A nanobody against a Rhizobium radiobacter nucleotidyltransferase family protein

The starting design is a 114-residue nanobody (VHH) modelled against a nucleotidyltransferase family protein from Rhizobium radiobacter. Every structure and outcome here is a computed view of the interface, not a laboratory measurement.

Target sequence: MARRSRLRHLFYGVTKYAVLQEDIMQLTIFQIEAIRGWARHEPLISEVYLFGSRAKGKATEASDTDIALRFTVDNSAVTGVFRLNGERWQNELASLTGLDISLSHLAGKDITPKHEQAVADHGVKLFSRQ

Starting design: QVQLVESGGGLVQAEGSLRLSCLVSGDKFSRSSLGWYRQAPGKQREFVARINIVGILAYADSVRGRFTISKDNSKKTLYLQMGSLQPEDTAVYYCRLKLLNPYWGQGTQVTVSS

The two are predicted to dock like this:
């Protein structure tokens, strides 16, 4: 029982992000690991979230994969950083995962209120720096 | 800066075929996810087909096996070959180009009569 409880906590860290591949198009463990490895090598990124239909377990083959990024820089600089890097980041993630990535930035509720709310409501954290 | 112009719509009898085209101006065609969506009267816009930036295709279940999405990078043109058309396929068809933000065409009407 205690060993299974520890495995459940480990599975919470990994399995919460895993997907059922047959009927609900969430993320596979290989896709999650690819996203985490990518984020590790991007020092401007502090957190990565899955949100939208996949995070809610309602994705289909038609669904985009909604990914939100939080940054290590001050919120006032985030939109500019995202403008300069977002296209490259989206293409890199799409290539690594084979998914149709829809990338968004998180710059606090005053700047990006809709995405902050979506992540708060149903976001699944895939990566946290440190 | 990016404009999408659909063409090839029209009136066709049930079981007929049409080929839609979407000409994309600007330099974003080859770097983007490209797709077709449709909107029937009184309904929400719905997904039809997509080619993502790595070339993976996706289709709505309602069109799988009847429609084929393709593109020609040299002509900057996205295509939708529609076969075995039914009255339920009647809609305005929109071309979509997706980078960080989506770009949409103005749409082309497809009407399938019985």
């Amino acid at each position: 029982m205690a060993r299974r409880s520890r495995l459940r906590h480990l599975f919470y860290g990994v399995t919460k992000y895993a997907v059922l591949q047959e009927d609900i198009m969430q993320l596979t463990i290989f896709q999650i690991e690819a996203i985490r490895g990518w984020a590790r090598h991007e020092p401007l990124i502090s957190e990565v979230y899955l949100f939208g239909s996949r995070a809610k377990g309602k994705a289909t083959e038609a669904s985009d994969t909604d990914i939100a990024l939080r940054f290590t820089v001050d919120n006032s600089a985030v939109t500019g950083v995202f403008r300069l890097n977002g296209e490259r980041w989206q293409n890199e993630l799409a290539s690594l995962t084979g998914l149709d990535i829809s990338l968004s930035h998180l710059a606090g509720k005053d700047i990006t209120p809709k995405h902050e709310q979506a992540v708060a409501d149903h976001g699944v954290k895939l990566f946290s720096r440190q | 800066q990016v404009q999408l112009v659909e063409s090839g719509g029209g009136l066709v009898q049930a079981e007929g075929s049409l080929r839609l085209s979407c000409l994309v101006s600007g330099d974003k065609f080859s770097r983007s996810s490209l797709g077709w969506y449709r909107q029937a009267p009184g309904k929400q816009r719905e997904f039809v087909a997509r080619i993502n930036i790595v070339g993976i295709l996706a289709y709505a279940d309602s069109v799988r096996g009847r429609f084929t999405i393709s593109k020609d990078n040299s002509k900057k043109t996205l295509y939708l070959q529609m076969g075995s058309l039914q009255p339920e396929d009647t809609a305005v068809y929109y071309c979509r180009l997706k980078l960080l933000n989506p770009y949409w065409g103005q749409g082309t009407q497809v009407t399938v009569s019985s």

Numbering runs sequentially along each chain, without an antibody scheme.

The binder meets acidic target loops with basic side chains: its Arg50, Arg64 and Arg96 form salt bridges with target Asp100, Glu61 and Asp64, respectively. On the target's helical surface, Arg31 of CDR1 pairs with Glu87, Ile53 of CDR2 rests against Asn91 and Ala94, and Leu100 of CDR3 covers Phe82, Gly86 and Gln90. This design is the current lead as the trials begin.

1. Leu57Thr changes a CDR2 residue that has no lasting contact with the target. Predicted affinity increases, and the substitution is carried forward. Thr57 makes no steady contact either, and binder Asn52 stops resting against target Asp100. The contacts do not explain the gain.

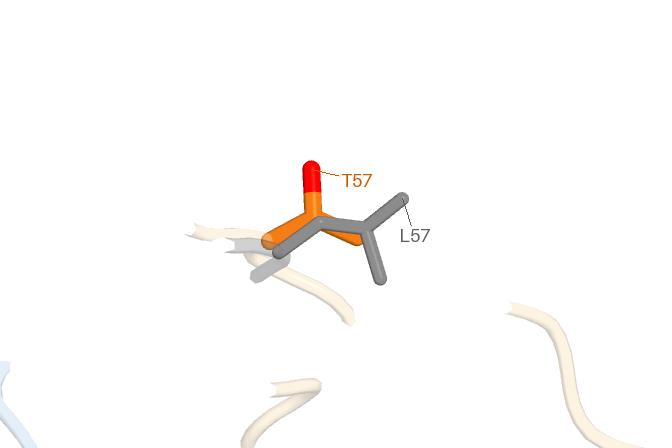
Leu57Thr, with the old side chain gray and the new one orange; target residues, blue in close-ups, are too distant to appear here. Each close-up shows one of several predicted models, with close polar atoms joined by dashes; the text counts only contacts that most of the models share.

2. Arg50Leu and Asn52Asp both alter CDR2. Arg50 lies against target Asp100, forms a salt bridge with it and hydrogen-bonds to the backbone of target Glu61 and Ala62, while Asn52 hydrogen-bonds to the backbone of target Gly98. The pair is computed to be highly unfavorable and is dropped. The variant cannot be placed reliably on the target. Removing a positive charge and adding a negative one beside acidic loops is a plausible cause, though the two effects cannot be separated.

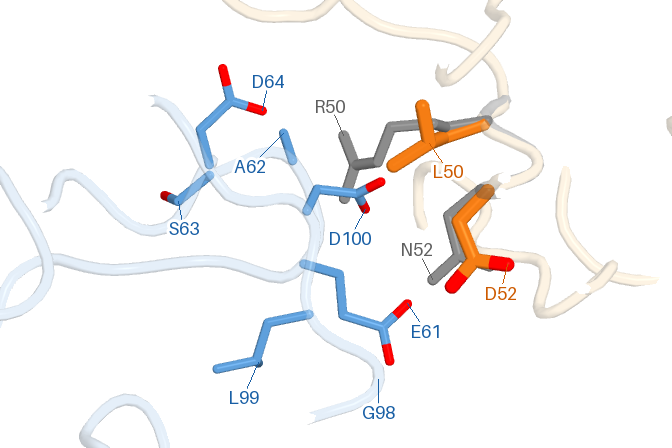
Arg50Leu and Asn52Asp laid onto the earlier pose, with target Glu61, Ala62, Gly98 and Asp100.

3. Tyr59Lys replaces a CDR2 residue that only grazes target Glu61. Predicted affinity is essentially unchanged, so the current lead keeps tyrosine. Lys59 finds no steady partner, suggesting that an added positive charge offers little unless it is positioned to meet an acid.

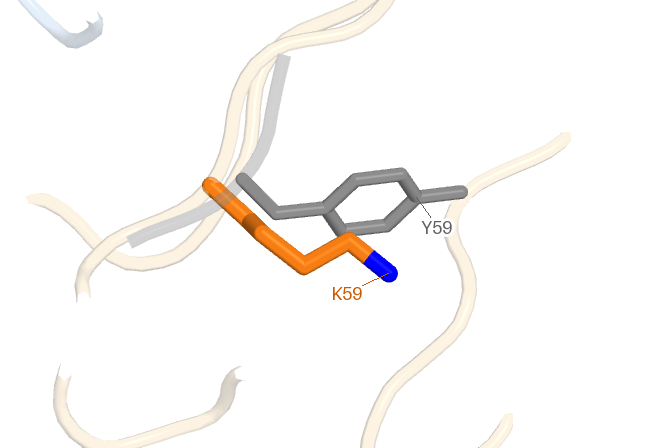
Tyr59Lys, with no target residue near enough to be drawn.

4. Val54His changes the CDR2 residue that sits against Ser95 in a target helix. The modelled interface deteriorates sharply, and valine stays. No dependable binding arrangement emerges, possibly because the larger, more polar ring fits poorly where the compact valine meets the helix.

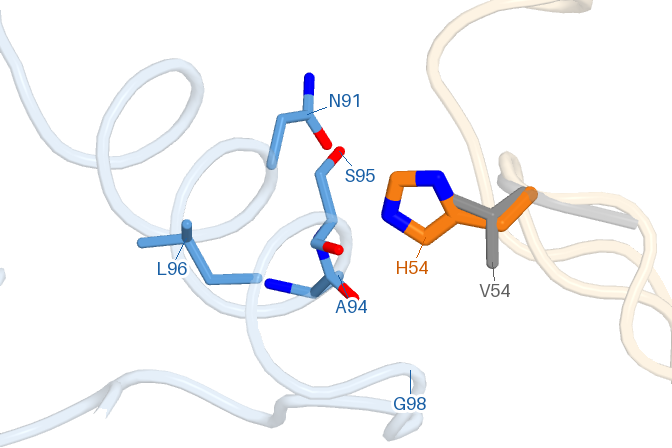
Val54His laid onto the earlier pose, near target Asn91, Ala94, Ser95 and Gly98.

5. Ser33Asn in CDR1 comes with Asn101Asp in CDR3. Ser33 hydrogen-bonds to target Asp100, whereas Asn101 has no steady partner. The combination is predicted to weaken binding and is not kept. The binder sits differently, with its Asn33 only brushing target Ser102 and Ser104 and its Asp101 unengaged. The lost hydrogen bond could be responsible, as could extra negative charge on a binder facing an acidic site.

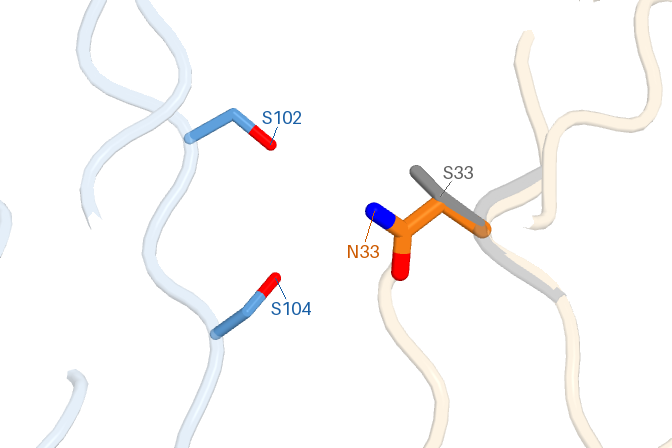
Ser33Asn with target Ser102 and Ser104, the old binder laid onto the new pose.

6. Asn52Met and Leu100Phe alter CDR2 and CDR3. Asn52 hydrogen-bonds to the backbone of target Gly98, and Leu100 nestles against target Phe82, Gly86, Glu87 and Gln90. The calculation strongly disfavors the pair, leaving the current lead in place. The binder's position becomes uncertain. Methionine cannot donate a side-chain hydrogen bond, and a rigid phenyl ring may crowd the helix; either could account for the loss.

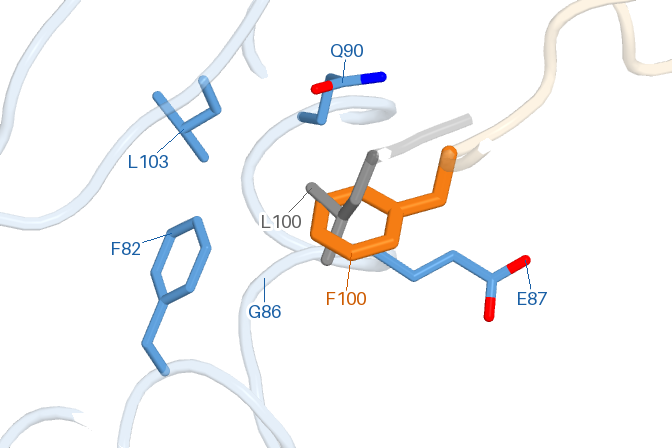
Leu100Phe among target Phe82, Gly86, Glu87, Gln90 and Leu103.

7. Arg50Glu reverses the charge of the binder residue that engages target Asp100 and the backbone of Glu61 and Ala62. Predicted affinity decreases steeply, and arginine is retained. The calculation finds no convincing placement. Glutamate cannot supply arginine's hydrogen bond donors and is probably repelled by the surrounding acids.

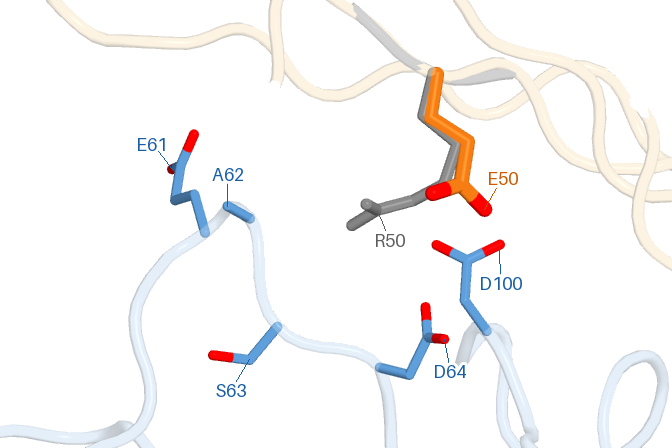
Arg50Glu laid onto the earlier pose, with target Glu61, Ala62, Asp64 and Asp100.

8. Arg50Ala trims the same side chain, the partner of target Asp100, to a methyl group. The substitution is predicted to weaken binding greatly and is discarded. Again there is no reliable pose. Since alanine brings neither bulk nor repulsion, losing arginine's interactions appears sufficient to undo the modelled complex.

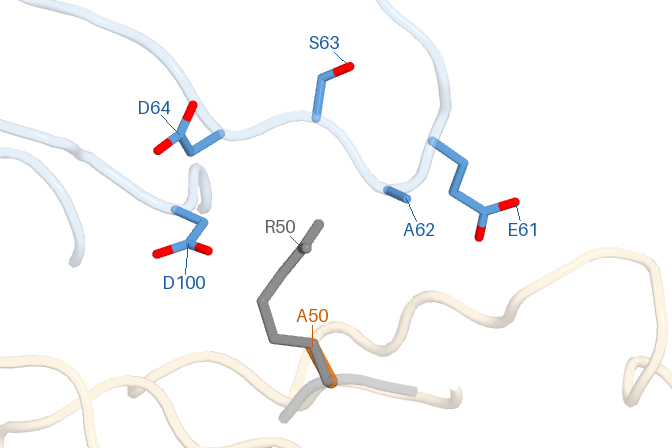
Arg50Ala beside target Glu61, Ala62, Ser63, Asp64 and Asp100.

9. Ser33His and Leu99Ala change CDR1 and CDR3. Ser33 hydrogen-bonds to target Asp100; binder Leu99 leans on target Glu87 and hydrogen-bonds through its backbone to target Gln90. The modelled interface improves, and this variant becomes the current lead. His33 lies against target Asp100 and hydrogen-bonds to the backbone of target Ile101, in a strand. Ala99 keeps the backbone bond but loses the Glu87 contact. Binder Asn52 also gains a hydrogen bond to target Asp100, while binder Arg50 comes near the like-charged target Arg54. A richer network around Asp100 may explain the gain, although neither substitution is tested alone.

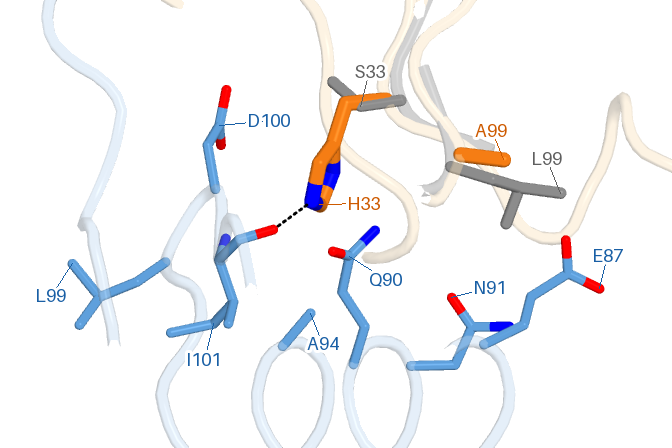
Ser33His and Leu99Ala, with target Glu87, Gln90, Asp100 and Ile101.

10. Ala99Leu and Pro102Glu both fall in CDR3, where Ala99 offers only its backbone hydrogen bond to target Gln90 and Pro102 has no lasting contact. The pair is computed to be favorable, and both join His33 and Thr57 in the current lead. The restored leucine again meets target Glu87 and keeps the backbone bond, while binder Glu102 finds no steady partner. Recovered packing is one possible reason, and a change in the loop's flexibility without proline is another.

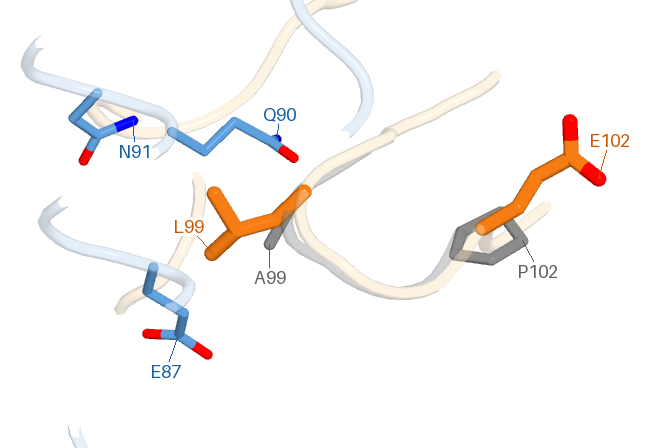
Ala99Leu and Pro102Glu, with target Glu87, Gln90 and Asn91.

11. His33Trp is combined with Tyr59Asn. His33 engages target Asp100 and the Ile101 backbone, while Tyr59 has a marginal contact with target Glu61. Predicted affinity decreases markedly, so neither is adopted. The variant has no well-defined position on the target. Tryptophan may be too large to reproduce histidine's hydrogen bond geometry. Position 59 tolerates lysine in trial 3, which points toward tryptophan as the cause without excluding asparagine.

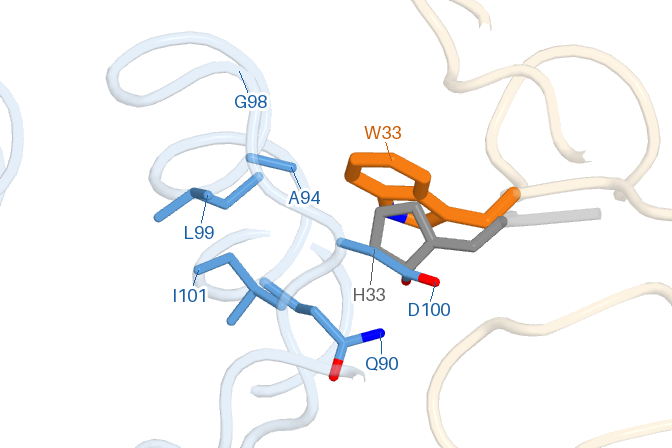
His33Trp near target Gln90, Ala94, Asp100 and Ile101.

12. Val54Ala and Ile56Leu modify the CDR2 residues that touch target Ser95 and Gly98, respectively. They are heavily disfavored by the calculation, and the current lead stands. No trustworthy pose results. Together with trial 4, this hints that position 54 needs a side chain of about valine's size, but the altered branching at position 56 could also matter.

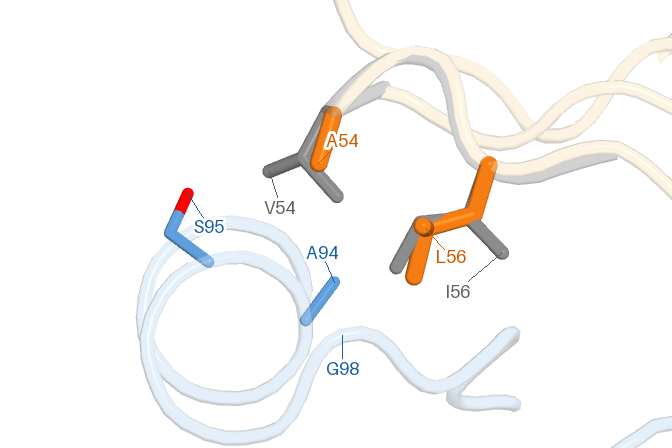
Val54Ala and Ile56Leu laid onto the earlier pose, with target Ala94, Ser95 and Gly98.

13. Ile56Val in CDR2 accompanies Lys98Arg in CDR3. Ile56 covers target Gly98, and Lys98 hydrogen-bonds to target Ser102. The modelled interface deteriorates severely, and both are dropped. Arg98 forms a salt bridge with target Asp64, hydrogen-bonds to the target's Ile101 backbone and lies against Ser102. However, Val56 scarcely reaches target Gly98, and binder Arg31 loses a backbone hydrogen bond to target Asn91. These losses may outweigh the gains, though the contacts do not readily explain so large a decline.

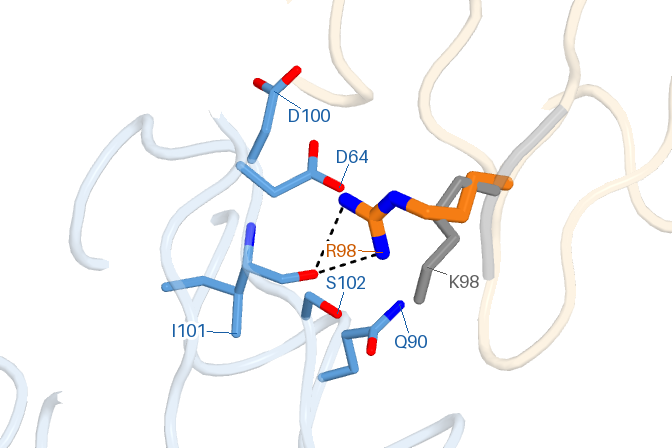
Lys98Arg with target Asp64, Asp100, Ile101 and Ser102.

14. Leu100Tyr replaces the CDR3 leucine now resting on target Phe82, Gly86 and Glu87. The substitution is computed to be very unfavorable, and leucine remains. The binder can no longer be placed with confidence. Glycine leaves a shallow patch on a helix, which may accommodate leucine better than a long, flat ring. That reading also fits the phenylalanine variant in trial 6.

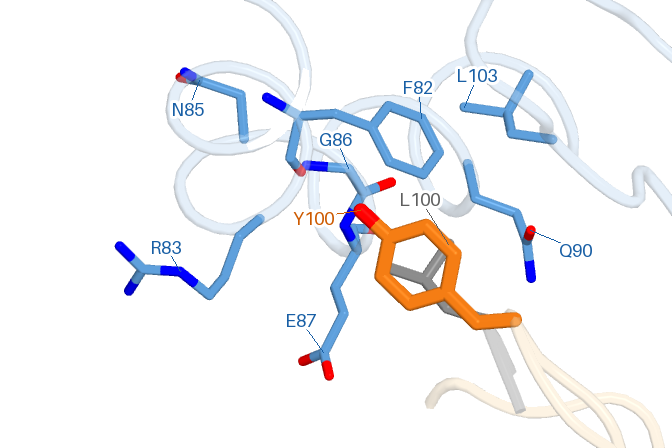
Leu100Tyr laid onto the earlier pose, with target Phe82, Gly86, Glu87 and Gln90.

15. Arg50Ile replaces the binder arginine that pairs with target Asp100 and hydrogen-bonds to the Glu61 backbone while lying close to target Arg54. It is predicted to weaken binding substantially and is not kept. No credible pose remains. Any relief of repulsion from Arg54 seems minor beside the loss of polar interactions, which a hydrophobic side chain cannot replace.

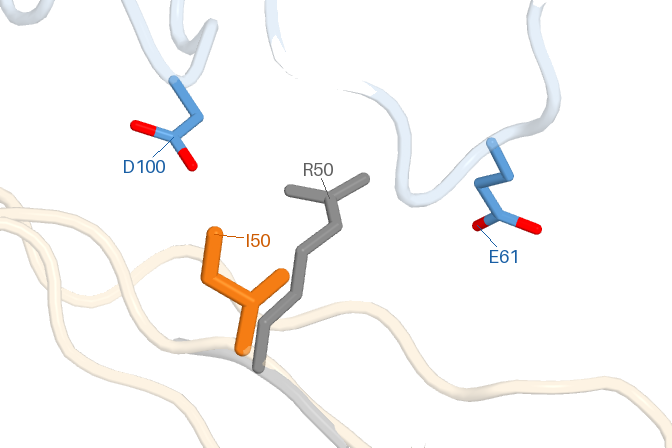
Arg50Ile beside target Glu61 and Asp100.

The best design overall comes from trial 10 and differs from the start by Ser33His, Leu57Thr and Pro102Glu. The calculation favors it over the starting design by a wide margin, although confidence in its predicted interface is only moderate.

Final design: QVQLVESGGGLVQAEGSLRLSCLVSGDKFSRSHLGWYRQAPGKQREFVARINIVGITAYADSVRGRFTISKDNSKKTLYLQMGSLQPEDTAVYYCRLKLLNEYWGQGTQVTVSS

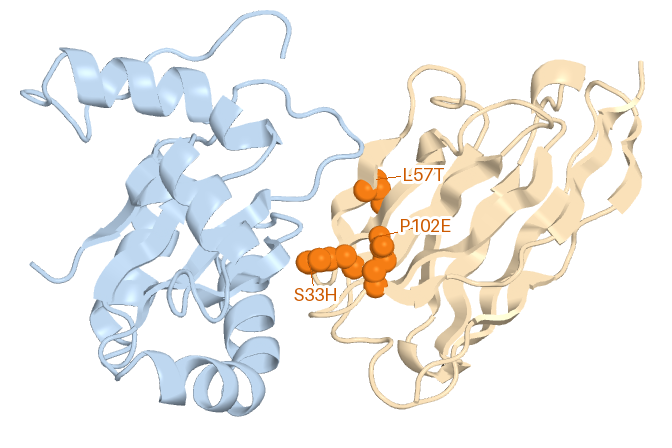
The whole final complex, with the target pale blue, the binder pale orange and the side chains that differ from the start as orange spheres.

The predictions favor a binder that meets this target's acids with well-placed positive charges. The clearest case is Arg50, facing target Asp100 and the Glu61 backbone, where small, hydrophobic and acidic replacements are all strongly disfavored. Binder Arg96 pairs with target Asp64, and binder Lys28 and Arg31 with target Glu87, though these positions are untested. Around target Asp100, Ile101 and Ser102, the favored design presents the hydrogen-bonding side chains His33, Asn52 and Lys98, with support only from paired substitutions.

Against the helical surface and adjoining loop, the predictions favor aliphatic binder residues of matching shape: Val54 and Leu100 most clearly, Ile56 and Leu99 more tentatively. Threonine is preferred to leucine at position 57 despite making no steady contact. The changes to avoid, by these calculations, are replacing Arg50, putting aromatic rings at positions 54 or 100, and probably tryptophan at 33. Even conservative substitutions deserve caution, since a new salt bridge can accompany a much poorer modelled interface.